# Reshaping a nanobody against a bacterial phosphatase-domain protein

The target was a bacterial phosphotyrosine protein phosphatase I domain-containing protein.

Target sequence: MNVLFLCTGNSCRSIYAEALFNHLTETRHRAWSAGSQPASEVNPLTLIWLEKAGISTRGLASKSWDELEVTPDVVITVCDDAAGEACPLFLGKAVKAHWGVPDPSRAEGSETEIEAAFTGTFGALRRRIEAMLSLPLDRLSDDALRQNLEEIHQYASREETPHGDTP

Starting nanobody, numbered sequentially along the chain: QVQLQESGGGLVQPGGSLRLSCAASGSNIRNLFVGWYRQVPGKERELVATILSDGDTIFADSARGRFTISRGNAKNTVYLQMNNLKPEDTAVYYCWSYGFSPNRKETWGQGTQVTVSS

Co-folded model of the target and the binder:
Amino acid sequence: MNVLFLCTGNSCRSIYAEALFNHLTETRHRAWSAGSQPASEVNPLTLIWLEKAGISTRGLASKSWDELEVTPDVVITVCDDAAGEACPLFLGKAVKAHWGVPDPSRAEGSETEIEAAFTGTFGALRRRIEAMLSLPLDRLSDDALRQNLEEIHQYASREETPHGDTP
Amino acid sequence: QVQLQESGGGLVQPGGSLRLSCAASGSNIRNLFVGWYRQVPGKERELVATILSDGDTIFADSARGRFTISRGNAKNTVYLQMNNLKPEDTAVYYCWSYGFSPNRKETWGQGTQVTVSS
């Protein structure tokens, strides 16, 4: 199964998701990442947080989705649409899901506040990826996979919201 | 503008030690993410070590247990102590910093060559 993690810049969130997925998965599943408006390079703090987690940073690069040589089976967007970030639309054949998470590369403040932003977003991505990799990915139909991916995000989002049950 | 000036590289025999120094100017090192990278010709630059604001250190697996990183606040300097050096540690070593908001800029030193017995 070929999984594409997609965001605008491909410098932080989608890079982390690619690296984590490939770190945790069995050999027949593989992830890539790309951006609709790729940055000039991977954010240095993305690489630091991957090293902190013991995850290989080898071969990670910011790239356009137009440069991919693989046809994805699954496309997961990670842009934060709740914060008004525009999300790219992938028009190819693939199972599509949206796992919107905050962009830590735009965090401001002290070193501690920036560290908290990275820890928070990468923890959110890790929870979703671990849940996805617990699924029988090679036995699910496209519709079942889509539903499971949506449910993973809905459940994780409720747990991450302090008071998500009431307005 | 942050500037980084490296020193302490050179030729050493296997099992030997070197101490690299990186003097920073233009900002206090406590206001920067700081660390060391290295590059072997034909390969990507790779992290060696970094030190976070709370004193936590992050090491690449190849450096863990042999290298230590520290800050010398009085001299605005970051140190990399490299012990039990191996031929595979031969590389150009770069001091690195990354500024906090609003100046989220990456800054590199000039690089210093470390050669462990050819």

All structures and binding effects described here are computed predictions, with no experiment behind them.

## The binder's CDR loops against the target's helices

The first round changed glutamate 106 to lysine in the binder's CDR3. Glu106 lay against target Pro44, close to the like-charged Glu41. The change was computed to be unfavorable, so the starting design remained the reference, the best design so far. The variant had no reliable pose, leaving it unexplained why removing an apparent repulsion did not help.

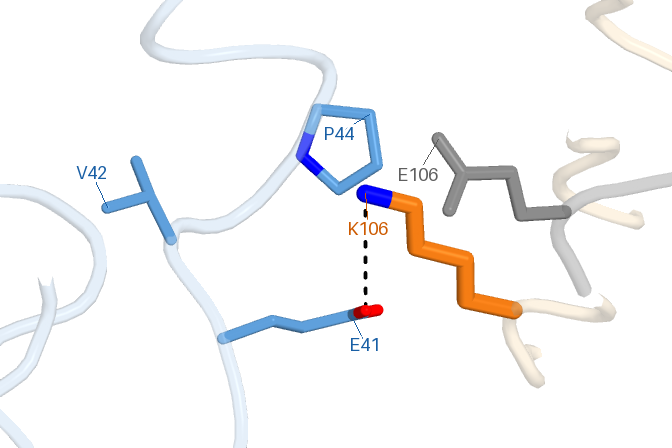
Glutamate 106 to lysine, with the old side chain gray, the new one orange, and target Glu41, Val42 and Pro44 blue. Each close-up shows one of several predicted models, with close polar atoms joined by dashes; the description keeps to bonds found in a majority of the models.

Round two combined phenylalanine 33 to isoleucine, leucine 52 to isoleucine, phenylalanine 100 to alanine and glutamate 106 to aspartate. Phe33 in CDR1 rested on target Leu45, Glu111, Ile114 and Glu115, and Phe100 in CDR3 on Ser110, Glu111 and Ile114. Leu52 in CDR2 only grazed the target, while Glu106 met its Pro44. The set was inferior by the score and could not be placed with confidence. Losing two aromatic rings may have cost packing, but no change was isolated.

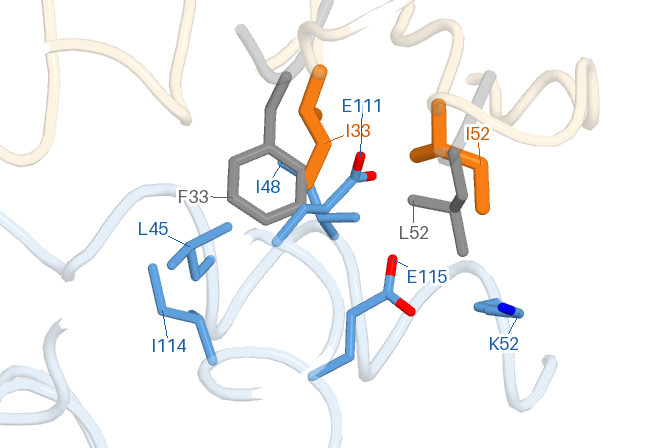
Phenylalanine 33 and leucine 52 to isoleucine, near target Leu45, Lys52, Glu111 and Ile114.

Next came isoleucine 58 to glutamate in CDR2, where Ile58 leaned on target Glu51 and Lys52. This was computed to be unfavorable. The pose was uncertain, but repulsion from Glu51 and lost nonpolar contact could have outweighed any attraction to Lys52.

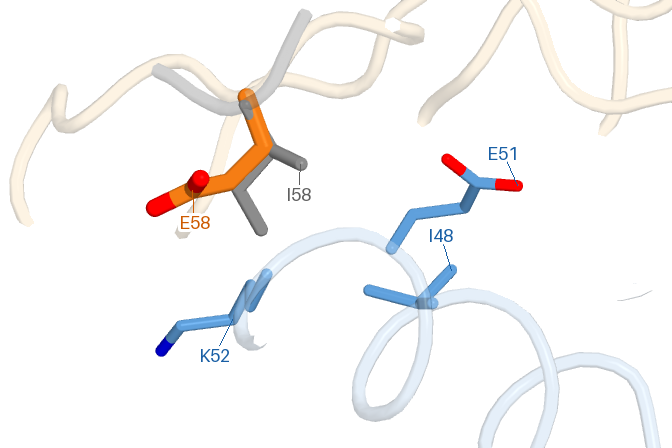
Isoleucine 58 to glutamate, beside target Ile48, Glu51 and Lys52.

Round four changed leucine 52 to histidine, replacing a side chain that brushed target Lys52, Glu111 and Glu115. By the score it was inferior to the reference. No dependable pose emerged, and such light contacts do not explain the loss.

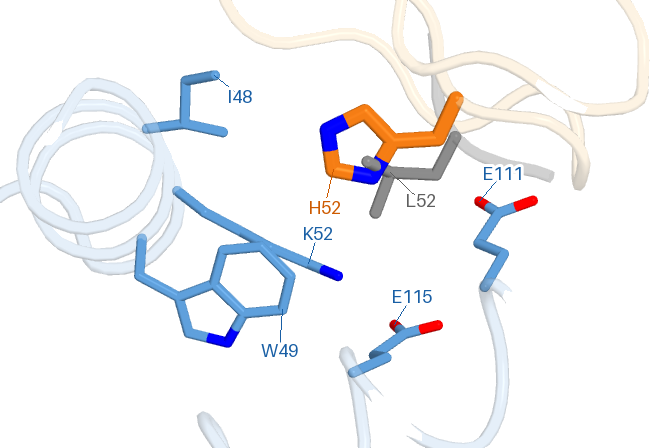
Leucine 52 to histidine, near target Trp49, Lys52, Glu111 and Glu115.

Round five changed arginine 30 to serine, aspartate 56 to proline, isoleucine 58 to leucine and arginine 104 to lysine. Arg30 in CDR1 skimmed target Glu111, Asp56 in CDR2 skimmed Lys52, and Ile58 lay on Glu51 and Lys52. Arg104 in CDR3 hydrogen-bonded to the backbone of target Ala107. The combination was computed to be unfavorable, with no clear binding mode. Proline might have strained the loop, or lysine lost the backbone bond, but the effects could not be separated.

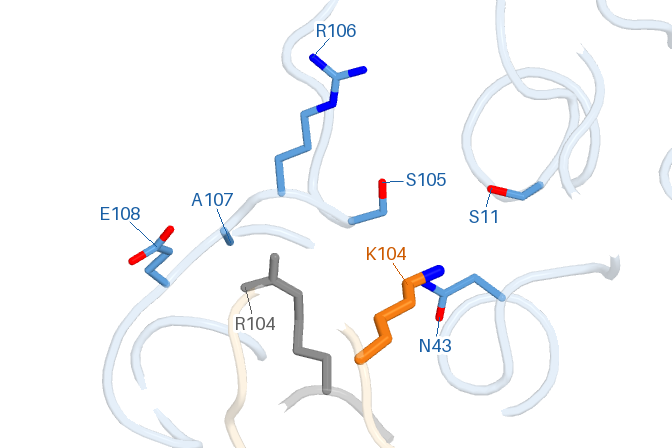
Arginine 104 to lysine, laid onto the reference pose near target Arg106, Ala107 and Glu108.

The sixth round changed phenylalanine 33 to arginine, at the ring's seat among target Leu45, Glu111, Ile114 and Glu115. The result was inferior by the score, and its placement was doubtful. Despite the nearby acids, a flexible cation probably suited the two hydrophobic residues less well than a ring did.

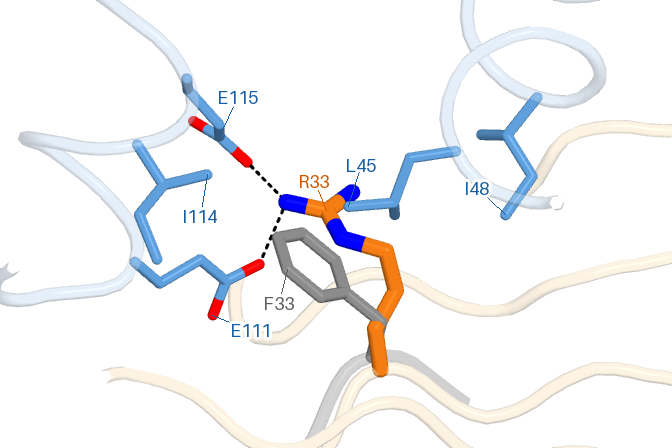
Phenylalanine 33 to arginine, among target Leu45, Glu111, Ile114 and Glu115.

Round seven took serine 53 to tyrosine in CDR2. Ser53 touched target Glu111, made a backbone hydrogen bond with it, and also hydrogen-bonded to Glu115. The change was computed to be unfavorable. No trustworthy pose resulted, though tyrosine may simply have been too large for this close polar contact.

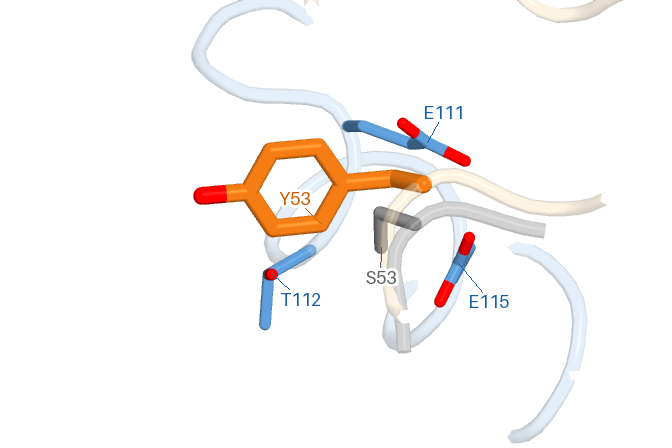
Serine 53 to tyrosine, laid onto the reference pose beside target Glu111, Thr112 and Glu115.

Round eight changed tryptophan 96 to leucine in CDR3, where Trp96 pressed against target Ile48. This variant was inferior by the score and lacked a settled pose. Leucine is also hydrophobic, but presumably offered too little surface to replace the broad indole ring.

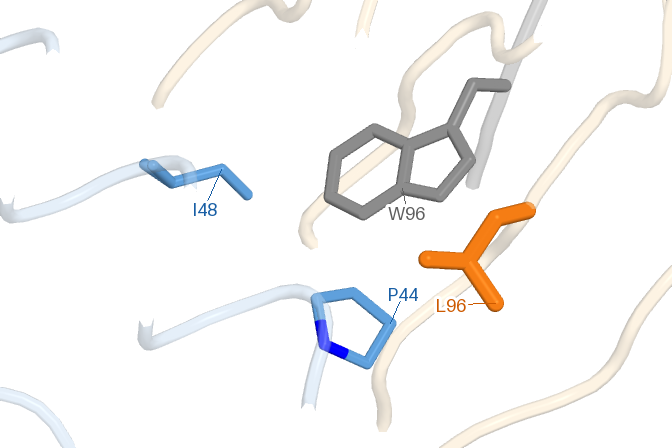
Tryptophan 96 to leucine, beside target Pro44 and Ile48.

## Around the target's Glu111 and Glu115

Round nine changed serine 53 to valine, again at the contact with target Glu111 and Glu115. It was computed to be unfavorable, and the complex was poorly defined. Valine has no hydroxyl, so a lost hydrogen bond is a plausible cause.

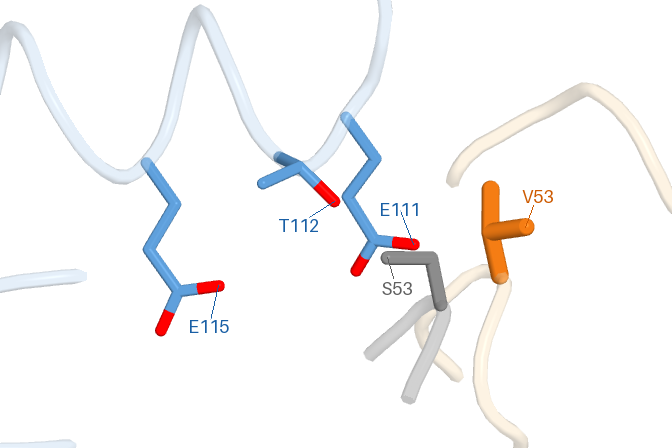
Serine 53 to valine, beside target Glu111, Thr112 and Glu115.

In round ten, leucine 52 to glycine removed the side chain that grazed target Lys52, Glu111 and Glu115. The design was inferior by the score, without a convincing pose. Since histidine had also fared worse, Leu52 may have mattered mainly by supporting the shape of CDR2.

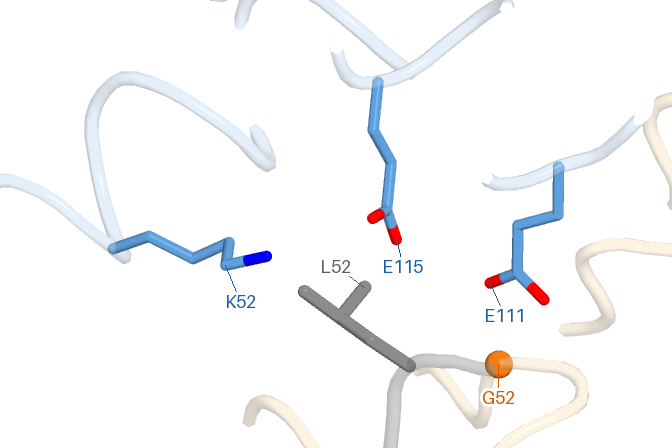
Leucine 52 to glycine, near target Lys52, Glu111 and Glu115.

Round eleven changed arginine 30 to leucine, at a position that scarcely reached target Glu111. The effect was computed to be about neutral, and the change was not kept. Leu30 was just as peripheral, which probably explains the tolerance. Elsewhere, binder Phe33 gained contact with target Trp49, and binder Ser53 moved a hydrogen bond from Glu115 to Glu111.

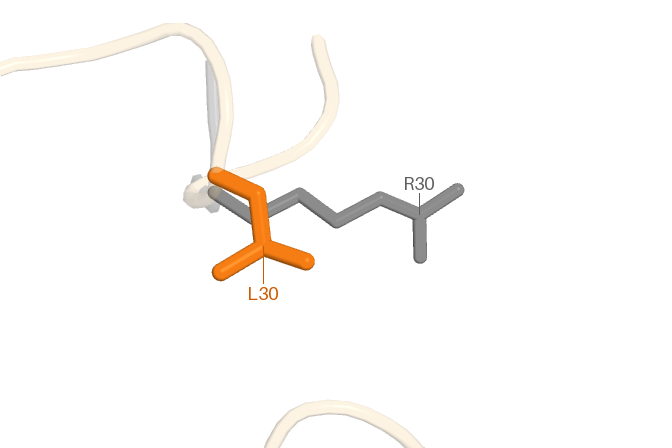
Arginine 30 to leucine, with no target residue near enough to draw.

Round twelve changed phenylalanine 100 to lysine, replacing the ring that lay on target Ser110, Glu111 and Ile114. This was superior by the score and became the reference. Lys100 packed against Glu111 and formed a salt bridge with it. That pairing apparently outweighed the lost ring contacts, along with the loss of binder Leu47's contact with target Ile48 and binder Ser53's backbone bond to Glu111.

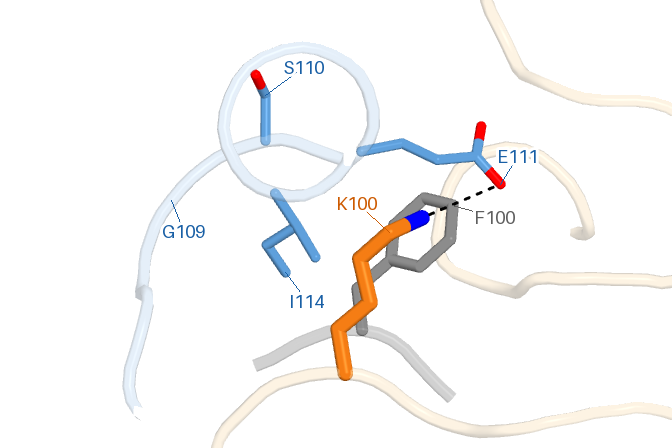
Phenylalanine 100 to lysine, beside target Gly109, Ser110, Glu111 and Ile114.

Round thirteen combined phenylalanine 33 to tyrosine, serine 53 to threonine, isoleucine 58 to valine and glutamate 106 to glutamine. Phe33 still covered the patch around target Leu45 and Ile114, and Ser53 now bonded to target Thr112 and Glu115. Ile58 met target Glu51 and Lys52, and Glu106 sat by Glu41 and Pro44. The set was about level with the reference by the score and was not carried forward.

In that model, Gln106 hydrogen-bonded to target Glu41, Thr53 bonded to Glu111, and Val58 added contact with Ile48, while Tyr33 touched only Leu45. Gains and losses may have cancelled.

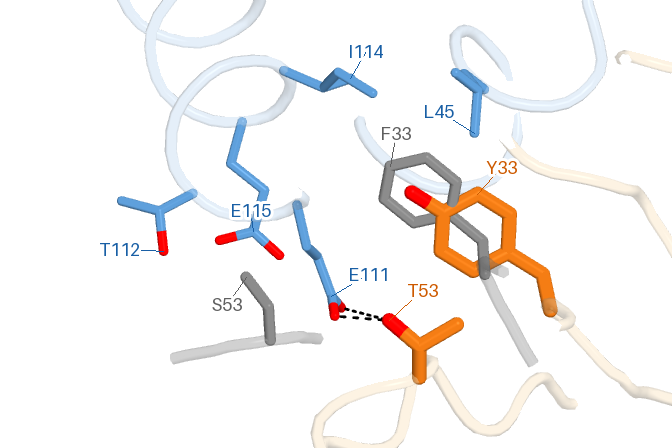
Phenylalanine 33 to tyrosine and serine 53 to threonine, near target Leu45, Glu111 and Glu115.

Round fourteen changed aspartate 54 to histidine in CDR2, where Asp54 sat near the like charge of target Glu115. It was computed to be strongly unfavorable and gave no reliable pose. The contacts do not account for this, although aspartates often stabilize loop turns, and this one may have done so.

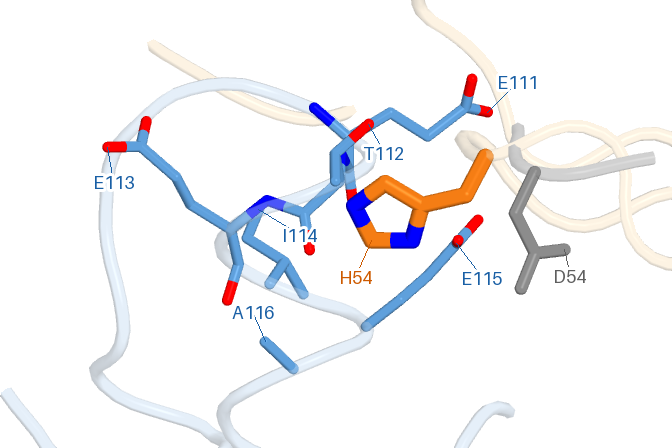
Aspartate 54 to histidine, laid onto the reference pose beside target Glu111 through Ala116.

Round fifteen tried phenylalanine 33 to tyrosine alone, facing target Leu45, Glu111, Ile114 and Glu115. The change was computed to be favorable and joined Lys100 in the reference. Tyr33 kept all those contacts except Ile114 and hydrogen-bonded to both glutamates, suggesting that a ring with a polar tip suited this mixed surface. Binder Arg104 traded its bond to target Ala107 for a salt bridge with Glu111, and binder Glu46 paired with target Arg58.

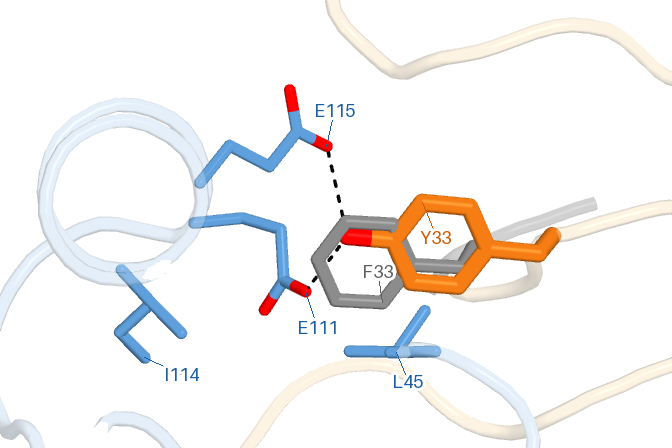
Phenylalanine 33 to tyrosine, among target Leu45, Glu111, Ile114 and Glu115.

## CDR3 and the target loop leading to Glu111

Round sixteen changed serine 53 to threonine, lysine 100 back to phenylalanine, arginine 104 to asparagine and lysine 105 to serine. In the reference, Ser53 bonded to target Glu115, Lys100 now merely packed against Glu111, and Arg104 held the salt bridge to it. Lys105 had no lasting target contact. The combination was far superior by the score and became the reference.

The pose shifted. Thr53 hydrogen-bonded to target Glu111, and Phe100 again covered Ser110, Glu111 and Ile114. Asn104 lay against target Glu108 and bonded to the backbone of Gly109, while Ser105 found no steady partner. In the binder's framework, Tyr37 gained packing and a hydrogen bond to the backbone of target Pro44, and Glu44 reached target Glu41, though Glu46 lost its salt bridge. The new seating may explain the gain, but no single change can take the credit.

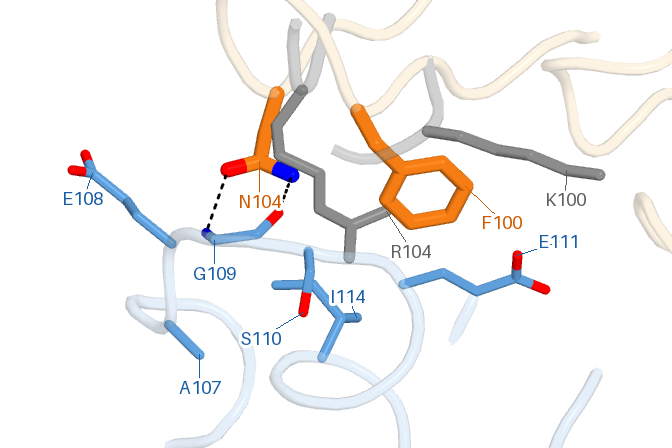
Arginine 104 to asparagine and lysine 100 to phenylalanine, with the old binder laid onto the new pose near target Ala107 through Glu111 and Ile114.

Round seventeen changed tyrosine 33 to histidine, threonine 53 to valine, tyrosine 98 to lysine and asparagine 104 to glycine. Tyr33 and Thr53 bonded to target Glu111, both tyrosines rested on Leu45, and Asn104 held Glu108 and Gly109. The set was computed to be strongly unfavorable and was dropped. With no credible pose, the likeliest reading is that too much packing and hydrogen bonding went at once.

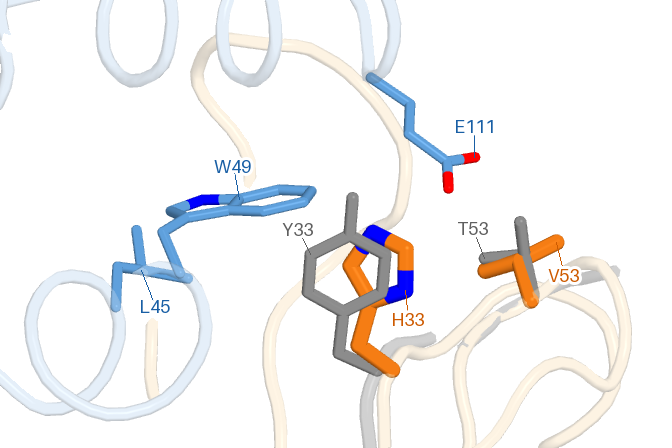
Tyrosine 33 to histidine and threonine 53 to valine, laid onto the reference pose near target Leu45, Trp49 and Glu111.

## The whole interface

The best design came from round sixteen and differed from the start by Tyr33, Thr53, Asn104 and Ser105. It was far superior to the start by the score, with a confidently predicted interface.

Final sequence: QVQLQESGGGLVQPGGSLRLSCAASGSNIRNLYVGWYRQVPGKERELVATILTDGDTIFADSARGRFTISRGNAKNTVYLQMNNLKPEDTAVYYCWSYGFSPNNSETWGQGTQVTVSS

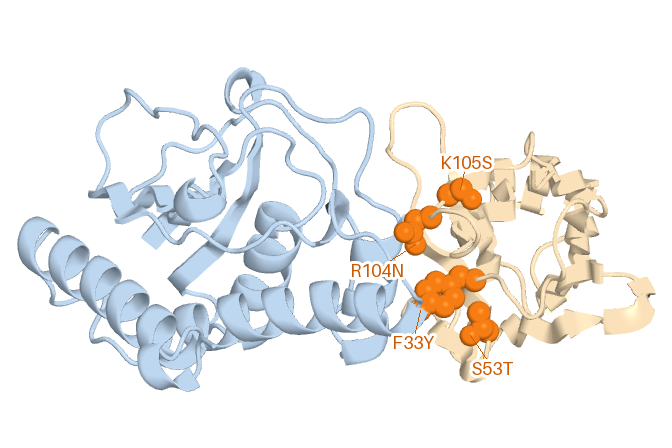
The final complex, with the target pale blue, the binder pale orange and side chains that differ from the start as orange spheres.

The predictions favor a binder that covers target Pro44, Leu45 and Ile48 with large side chains, notably Trp96, Tyr98 and framework Tyr37, Leu47 and Trp108. At binder position 33 they favor tyrosine, which packs on target Leu45 while bonding to Glu111. A small hydroxyl-bearing residue suits position 53. Position 100 appears to depend on context: lysine helped alone, yet the best combination used phenylalanine, with Asn104 against the target's loop. Around this core, binder Arg45, Asp56, Asp61 and Arg64 form modelled salt bridges with target Glu41, Lys52, Arg58 and Glu51, respectively.

The predictions argue against shrinking binder Trp96, placing tyrosine or valine at 53, or assuming that Leu52 and Asp54 are free to change because they make little contact. They also discourage choosing a charge simply because its opposite lies nearby: Arg33, Glu58 and Lys106 each had a potential partner on the target, and each was computed to be unfavorable.